# Editing a minibinder against the growth inhibitor PemK

The target is the growth inhibitor PemK from Bacteroidota, and the sequence used here may represent one domain of the protein. Its binding site combines an exposed strand edge, a helix bearing hydrophobic side chains, and several loops with polar and aromatic residues.

Target sequence: MPYSQGDLILLKNPVKLPGGAELKHPVLIINSKRGGYEQYYTGVMMTGTPKNDRYSFKCENQMFTSPLGKESCEFRTYLIFGFNEDDISVLKNTMKKPHLIALINQIKDYIFNID

The binder is a 75-residue miniprotein with two helices and three strands.

Starting design: MRRMTEEDLLAFAKHFLRSVLGSAPLSKVKKIRAKIEEEEFGGQVQQDARLTIELKDGREVPLNFIILNPRRRRR

The predicted pose of the binder on its target:
Amino acid sequence: MPYSQGDLILLKNPVKLPGGAELKHPVLIINSKRGGYEQYYTGVMMTGTPKNDRYSFKCENQMFTSPLGKESCEFRTYLIFGFNEDDISVLKNTMKKPHLIALINQIKDYIFNID
Amino acid sequence: MRRMTEEDLLAFAKHFLRSVLGSAPLSKVKKIRAKIEEEEFGGQVQQDARLTIELKDGREVPLNFIILNPRRRRR
Repeated sequence: MPYSQGDLILLKNPVKLPGGAELKHPVLIINSKRGGYEQYYTGVMMTGTPKNDRYSFKCENQMFTSPLGKESCEFRTYLIFGFNEDDISVLKNTMKKPHLIALINQIKDYIFNID
Repeated sequence: MRRMTEEDLLAFAKHFLRSVLGSAPLSKVKKIRAKIEEEEFGGQVQQDARLTIELKDGREVPLNFIILNPRRRRR
């Protein structure tokens, strides 16, 4: 049943992003701990169209238990998705813990540090 | 169809921040404000939540959530 921190999943349905685009992207789970709430997971979106800005966390094959097959992708850390198991189609990959910690630290820095 | 209230979203956001950051950095937060917009498309429901995290040092940090097919707390 449950998915864990570091799991890269694909959602069942497209998501409407700011700007009106309706896209289906993999999402990396960064928190799976319940907080008294039906939305069990939070995650960040992976995109194949990197912006390489302060919100980018670059994807590299070595970060994952299986090769991604794509080297020009990134996670967008400015936008947090909340979802349940029922929204998930499939587990695609898993990020290794040291890199997951690095991504989470980047989100901490965004919130509490300038730059 | 069940939707997060503003109270639910604030609790969810605080839980996310605690889980990501740990308890000590939360002491730097003065207040969290939220604006919620809802969209329906393709039989799916999406709540777009724009949070403003007010820090005790006077900074304001935007944090955006997209909540998919929100449901009230089980049990």

All structures and binding effects described here are computational estimates, which only experiments could confirm. Each variant is made from and compared with the current lead, the best design so far. Edits always refer to binder residues.

## Variant 1: L9W and R74K

The predicted effect of L9W with R74K is negative. Position 9, in the first helix, makes no lasting target contact as either leucine or tryptophan. In the binder's tail, R74 rests against target E38, whereas lysine only grazes target G36. That loss may matter, but the two edits are not tested separately. The starting design remains the current lead.

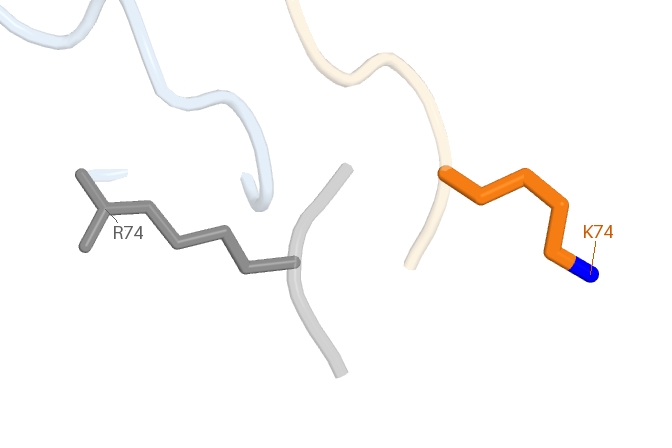
R74K, with the old binder overlaid on the new pose, the old side chain gray and the new one orange; target residues, blue in close-ups, are too distant to appear here. Only one of the repeated predictions is pictured each time, with dashes for its possible hydrogen bonds; only those that persist from model to model count as bonds in the text.

## Variant 2: L9F and F12L

Together, L9F and F12L are predicted to diminish binding. Position 9 again stays clear of the target. Binder F12, on the same helix, lies against target Y37 and T42, while leucine scarcely reaches T42. The smaller side chain probably fills this space less well than the ring.

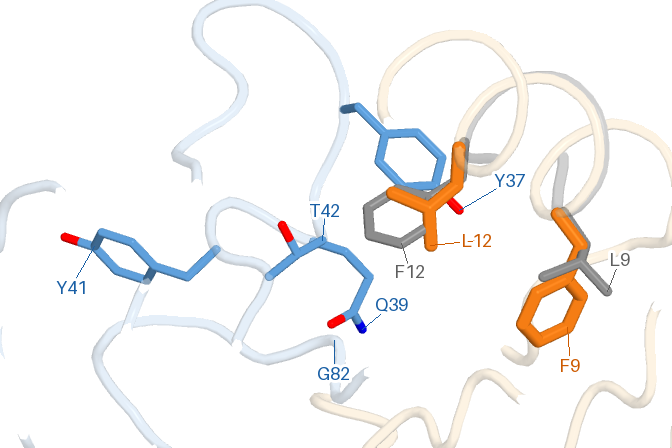
F12L and L9F, with target Y37, Q39, Y41, T42 and G82.

## Variant 3: V20W and R59Q

Combining V20W with R59Q is predicted to be harmful. In the first helix, tryptophan keeps valine's contact with target I104 and also reaches I30 and K108. In the third strand, glutamine meets target D115 but gives up arginine's hydrogen bond to the target F112 backbone. Binder F12, H15 and F16 also lose contacts, suggesting that the bulky tryptophan may unsettle its helix.

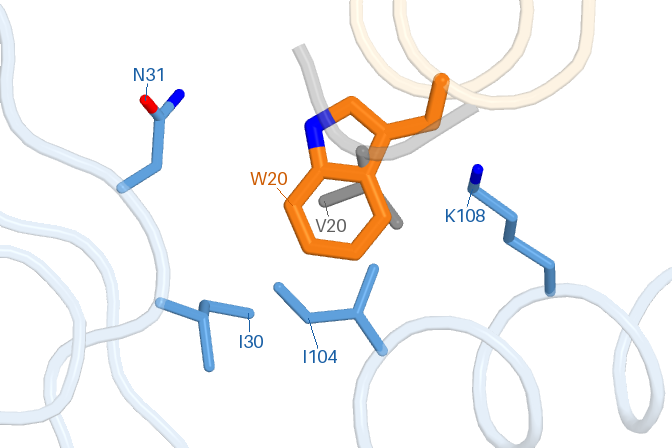
V20W, with target I30, N31, I104 and K108.

## Variant 4: F65D and N69D

With F65D and N69D, the design is far less likely to bind, by the model. In the current lead, third-strand F65 covers target I80, and the binder's loop residue N69 hydrogen-bonds to target D87. The variant cannot be placed reliably, so its contacts are unknown. Plausibly, one aspartate brings charge onto a hydrophobic surface while the other repels the target's carboxylate.

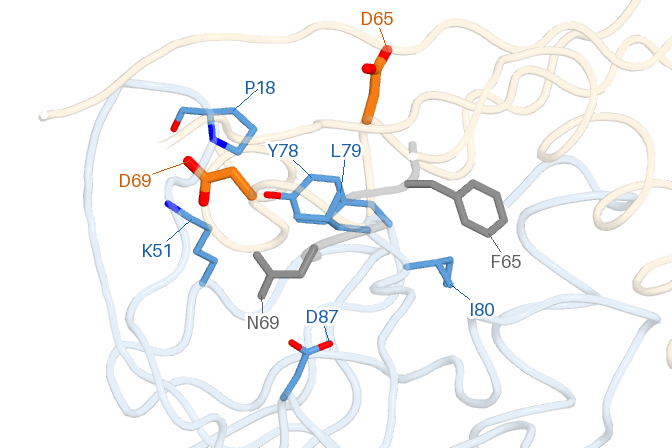
F65D and N69D overlaid on the earlier design's pose, with target residues including Y78, L79, I80 and D87.

## Variant 5: F16W and S19N

The first-helix edits F16W and S19N are predicted to boost binding. Tryptophan retains phenylalanine's contacts with target T42 and I80, loses I30, and adds a hydrogen bond to T42. Its indole offers both an aromatic face and an NH donor. Asparagine trades serine's hydrogen bond to target N31 for one to the target S32 backbone.

Elsewhere, binder M1 settles against target Y40 and G82 and forms a backbone hydrogen bond to target N84. Any of these changes could contribute. Both edits are carried forward in the current lead.

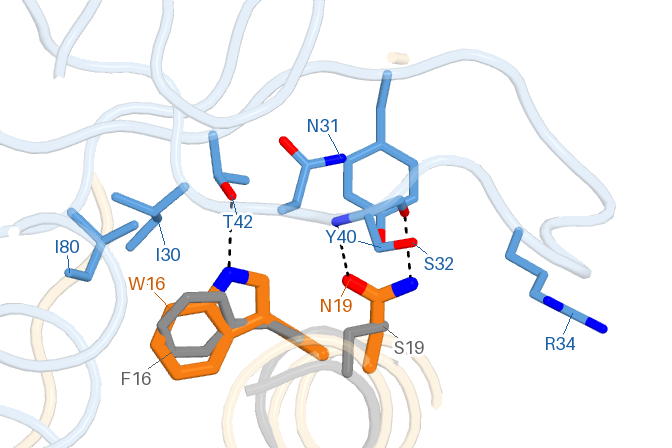
F16W and S19N, with target residues including I30, N31, S32, T42 and I80.

## Variant 6: A24R and F41V

A24R with F41V has a negative predicted effect. Position 24, in the second helix, has no stable target contact before or after. Binder F41, in the first strand, spreads across target V15, K16 and E22, whereas valine only skims this patch. Reduced coverage is a plausible cause, and the new contacts of binder M1 disappear as well.

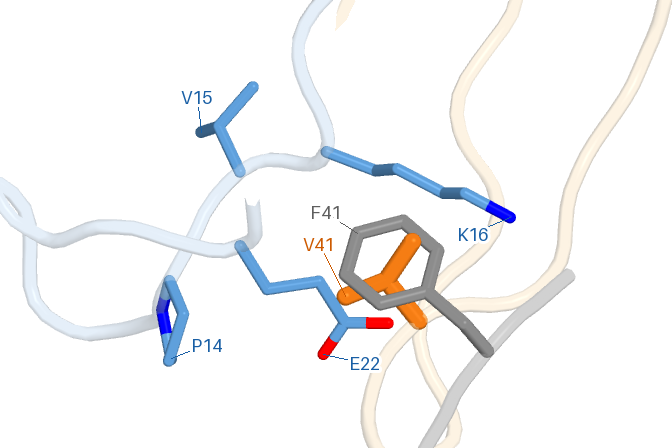
F41V, with target P14, V15, K16 and E22.

## Variant 7: N19T and R59Q

N19T and R59Q together are predicted to be harmful. Threonine, shorter than asparagine, loses the hydrogen bond to the target S32 backbone and merely brushes target N31. Glutamine again fails to replace arginine's bond to the target F112 backbone. Both positions may need enough reach to meet the target's main chain.

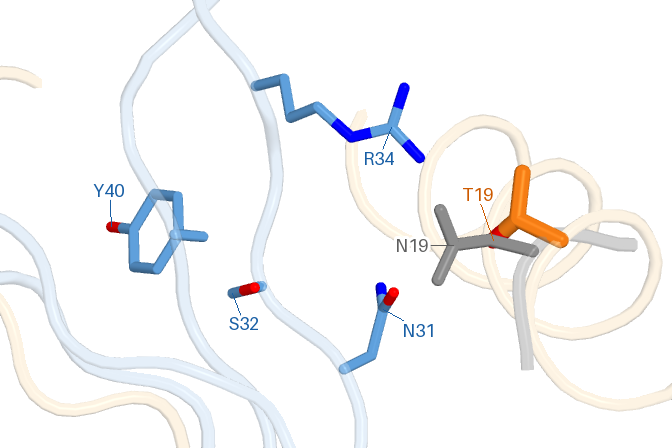
N19T, with target N31, S32, R34 and Y40.

## Variant 8: M1D and N64I

The variant carrying M1D and N64I is less likely to bind, by the model. Aspartate at the binder's N-terminus loses methionine's contacts with target Y40, G82, F83 and N84. In the third strand, isoleucine keeps the backbone pairing with target I80, extends it to Y78, and leans on target Y78 and L79. These gains apparently do not offset the losses, which include hydrogen bonds from binder H15 and N19.

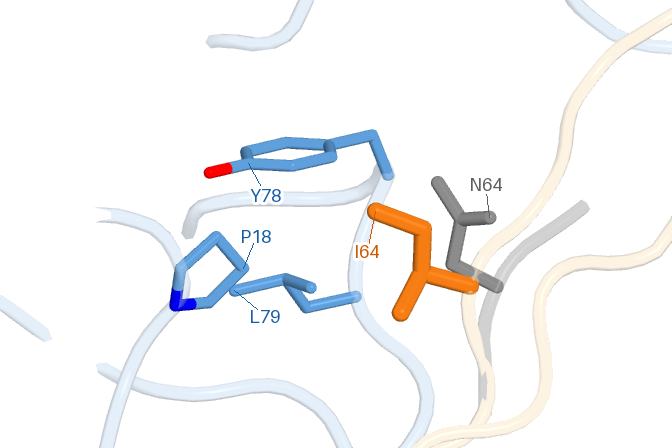
N64I, with target P18, Y78 and L79.

## Variant 9: H15M and L55V

H15M plus L55V is predicted to diminish binding. Binder H15 lies against target Y40 and hydrogen-bonds to it, while methionine touches target Y37 instead and makes no such bond. In the second strand, shortening leucine to valine leaves target F112 almost out of reach. Either loss could account for the result.

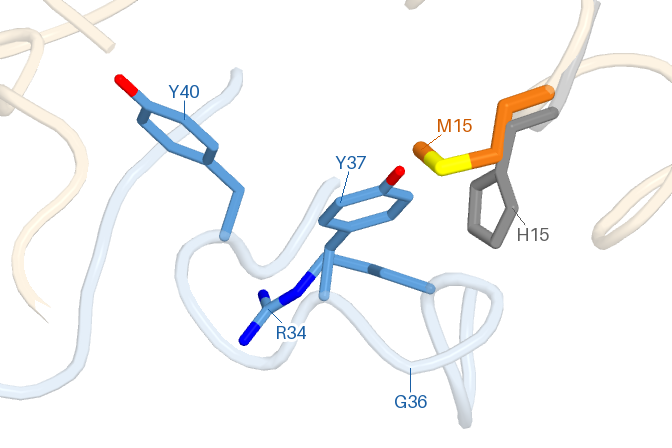
H15M, with target R34, G36, Y37 and Y40.

## Variant 10: R2K and V20R

The predicted effect of R2K with V20R is strongly negative. Near the binder's N-terminus, position 2 loses its backbone hydrogen bond to target E38. Binder V20 sits against target I30 and N31, but arginine finds no lasting partner, and binder F12 and H15 part from target Y40. A long, charged side chain may be incompatible with the way this helix sits on the target.

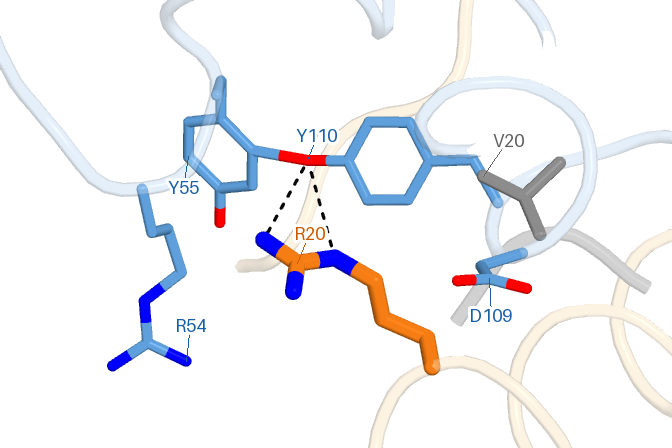
V20R, with the old binder overlaid on the new pose and target R54, Y55, D109 and Y110.

## Variant 11: L17I and A24R

Pairing L17I with A24R is predicted to be helpful. In the first helix, leucine only grazes target I111, while isoleucine rests against target F112, a suitable partner for a branched hydrophobic side chain. Position 24 still makes no steady contact. The contacts point toward L17I, although an indirect contribution from A24R cannot be excluded. Both edits join the current lead.

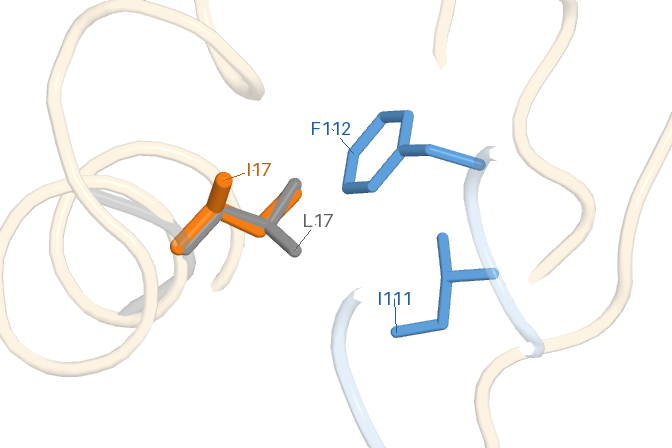
L17I, with target I111 and F112.

## Variant 12: H15R and F41V

H15R and F41V make the design less likely to bind, by the model. Arginine forms a salt bridge with target E38 but abandons histidine's contacts with target Y37 and Y40, including the hydrogen bond. Valine keeps target K16 and E22 but loses V15. The new charge pair seems insufficient to replace what the two rings provide.

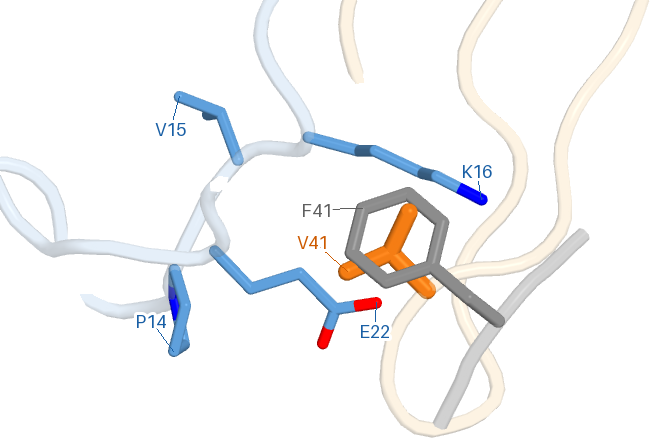
F41V, with target P14, V15, K16 and E22.

## Variant 13: R73I and R74K

The tail edits R73I and R74K are predicted to be harmful. Neither arginine holds a steady target contact in the current lead. Both replacements lightly touch target Q39, and isoleucine also brushes target Y40. These local contacts do not explain the outcome, though binder M1 losing its hold on the target may contribute.

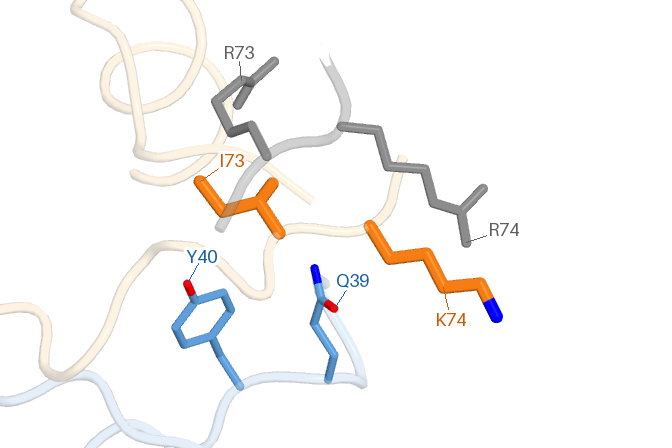
R73I and R74K, with the old binder overlaid on the new pose and target Q39 and Y40.

## Variant 14: E39D and I67V

E39D with I67V is predicted to diminish binding sharply. In the first strand, aspartate preserves glutamate's salt bridge to target K16 but no longer nestles against that lysine. Third-strand position 67 has only a glancing contact with target G82 either way. Such modest local changes hardly explain so large an effect. Binder H15 also leaves target Y37 and Y40, which suggests a wider shift in pose.

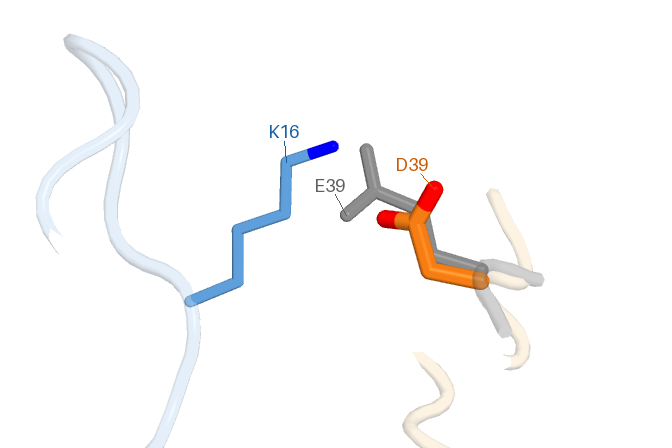
E39D, with target K16.

## Variant 15: K28A and N64V

For K28A with N64V, the predicted effect is negative. Position 28, in the second helix, exchanges a faint contact with target F112 for one with I114. Valine at position 64 keeps the backbone pairing with target I80 and adds contact with Y78 and L79, while binder M1 loses contacts. As with N64I, added hydrophobic contact does not produce a better variant, though the accompanying edit obscures the cause.

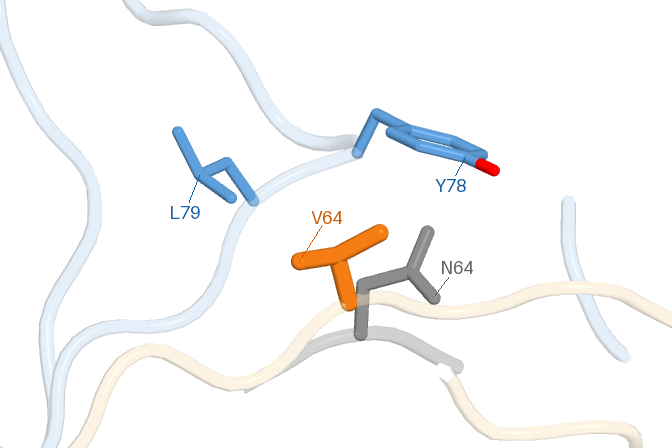
N64V, with target Y78 and L79.

## Variant 16: Q44H and I67T

Q44H and I67T together are predicted to be very harmful. In the second strand, histidine stays against target N13 but loses glutamine's hydrogen bond to it. Threonine, like isoleucine, scarcely meets target G82. Binder H15 again leaves target Y37 and Y40. Since both variants that alter position 67 share this rearrangement, isoleucine may support the binder's own structure, but neither isolates that edit.

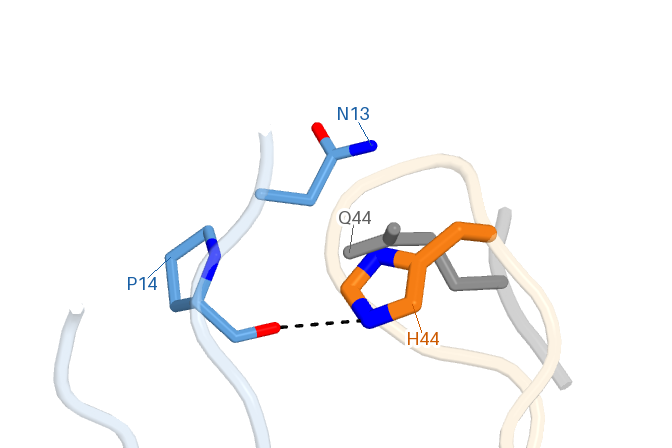
Q44H, with target N13 and P14.

## The final design

The best design is variant 11, which carries F16W, L17I, S19N and A24R. It is far more likely to bind than the starting design, by the model, and its interface is predicted with confidence.

Final sequence: MRRMTEEDLLAFAKHWIRNVLGSRPLSKVKKIRAKIEEEEFGGQVQQDARLTIELKDGREVPLNFIILNPRRRRR

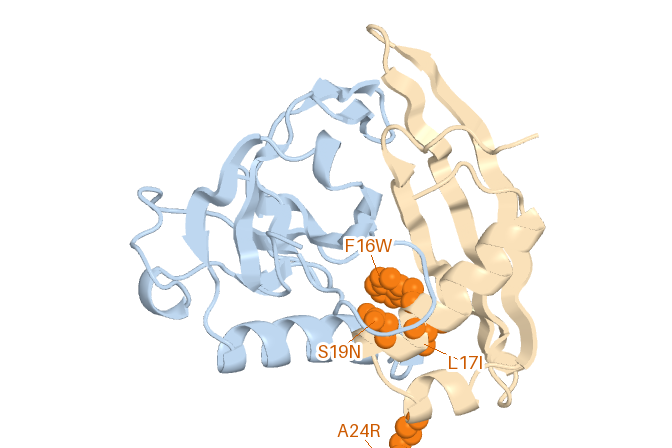
The whole final complex, with the target pale blue, the binder pale orange, and side chains that differ from the start as orange spheres.

## What PemK wants from a binder

The predictions favor a binder strand that pairs with the backbone of target I80 and G82 through binder positions 64, 66 and 68. Hydrophobic F65, I66 and L68 on the binder cover the adjoining surface, while its N69 and R71 offer polar partners to target D87 and D86.

On the binder's first helix, they favor rings at positions 12, 15 and 16, with histidine hydrogen-bonding to target Y40 and tryptophan to target T42. Asparagine at 19 reaches target S32, and a compact valine suits position 20. Binder I17, L21 and L55 give target F112 hydrophobic neighbors, and binder R59 bonds to its backbone. Near target K16 and N13, the favored binder residues are acidic E39, aromatic F41 and hydrogen-bonding Q44.

Because the edits come in pairs, the cautions about single positions are inferences. The predictions argue against aspartate at binder positions 1, 65 and 69, bulky or charged residues at 20, and smaller side chains at 12, 39, 41, 55, 59 and 67. They favor new contacts that leave the first helix seated and the strand pairing intact.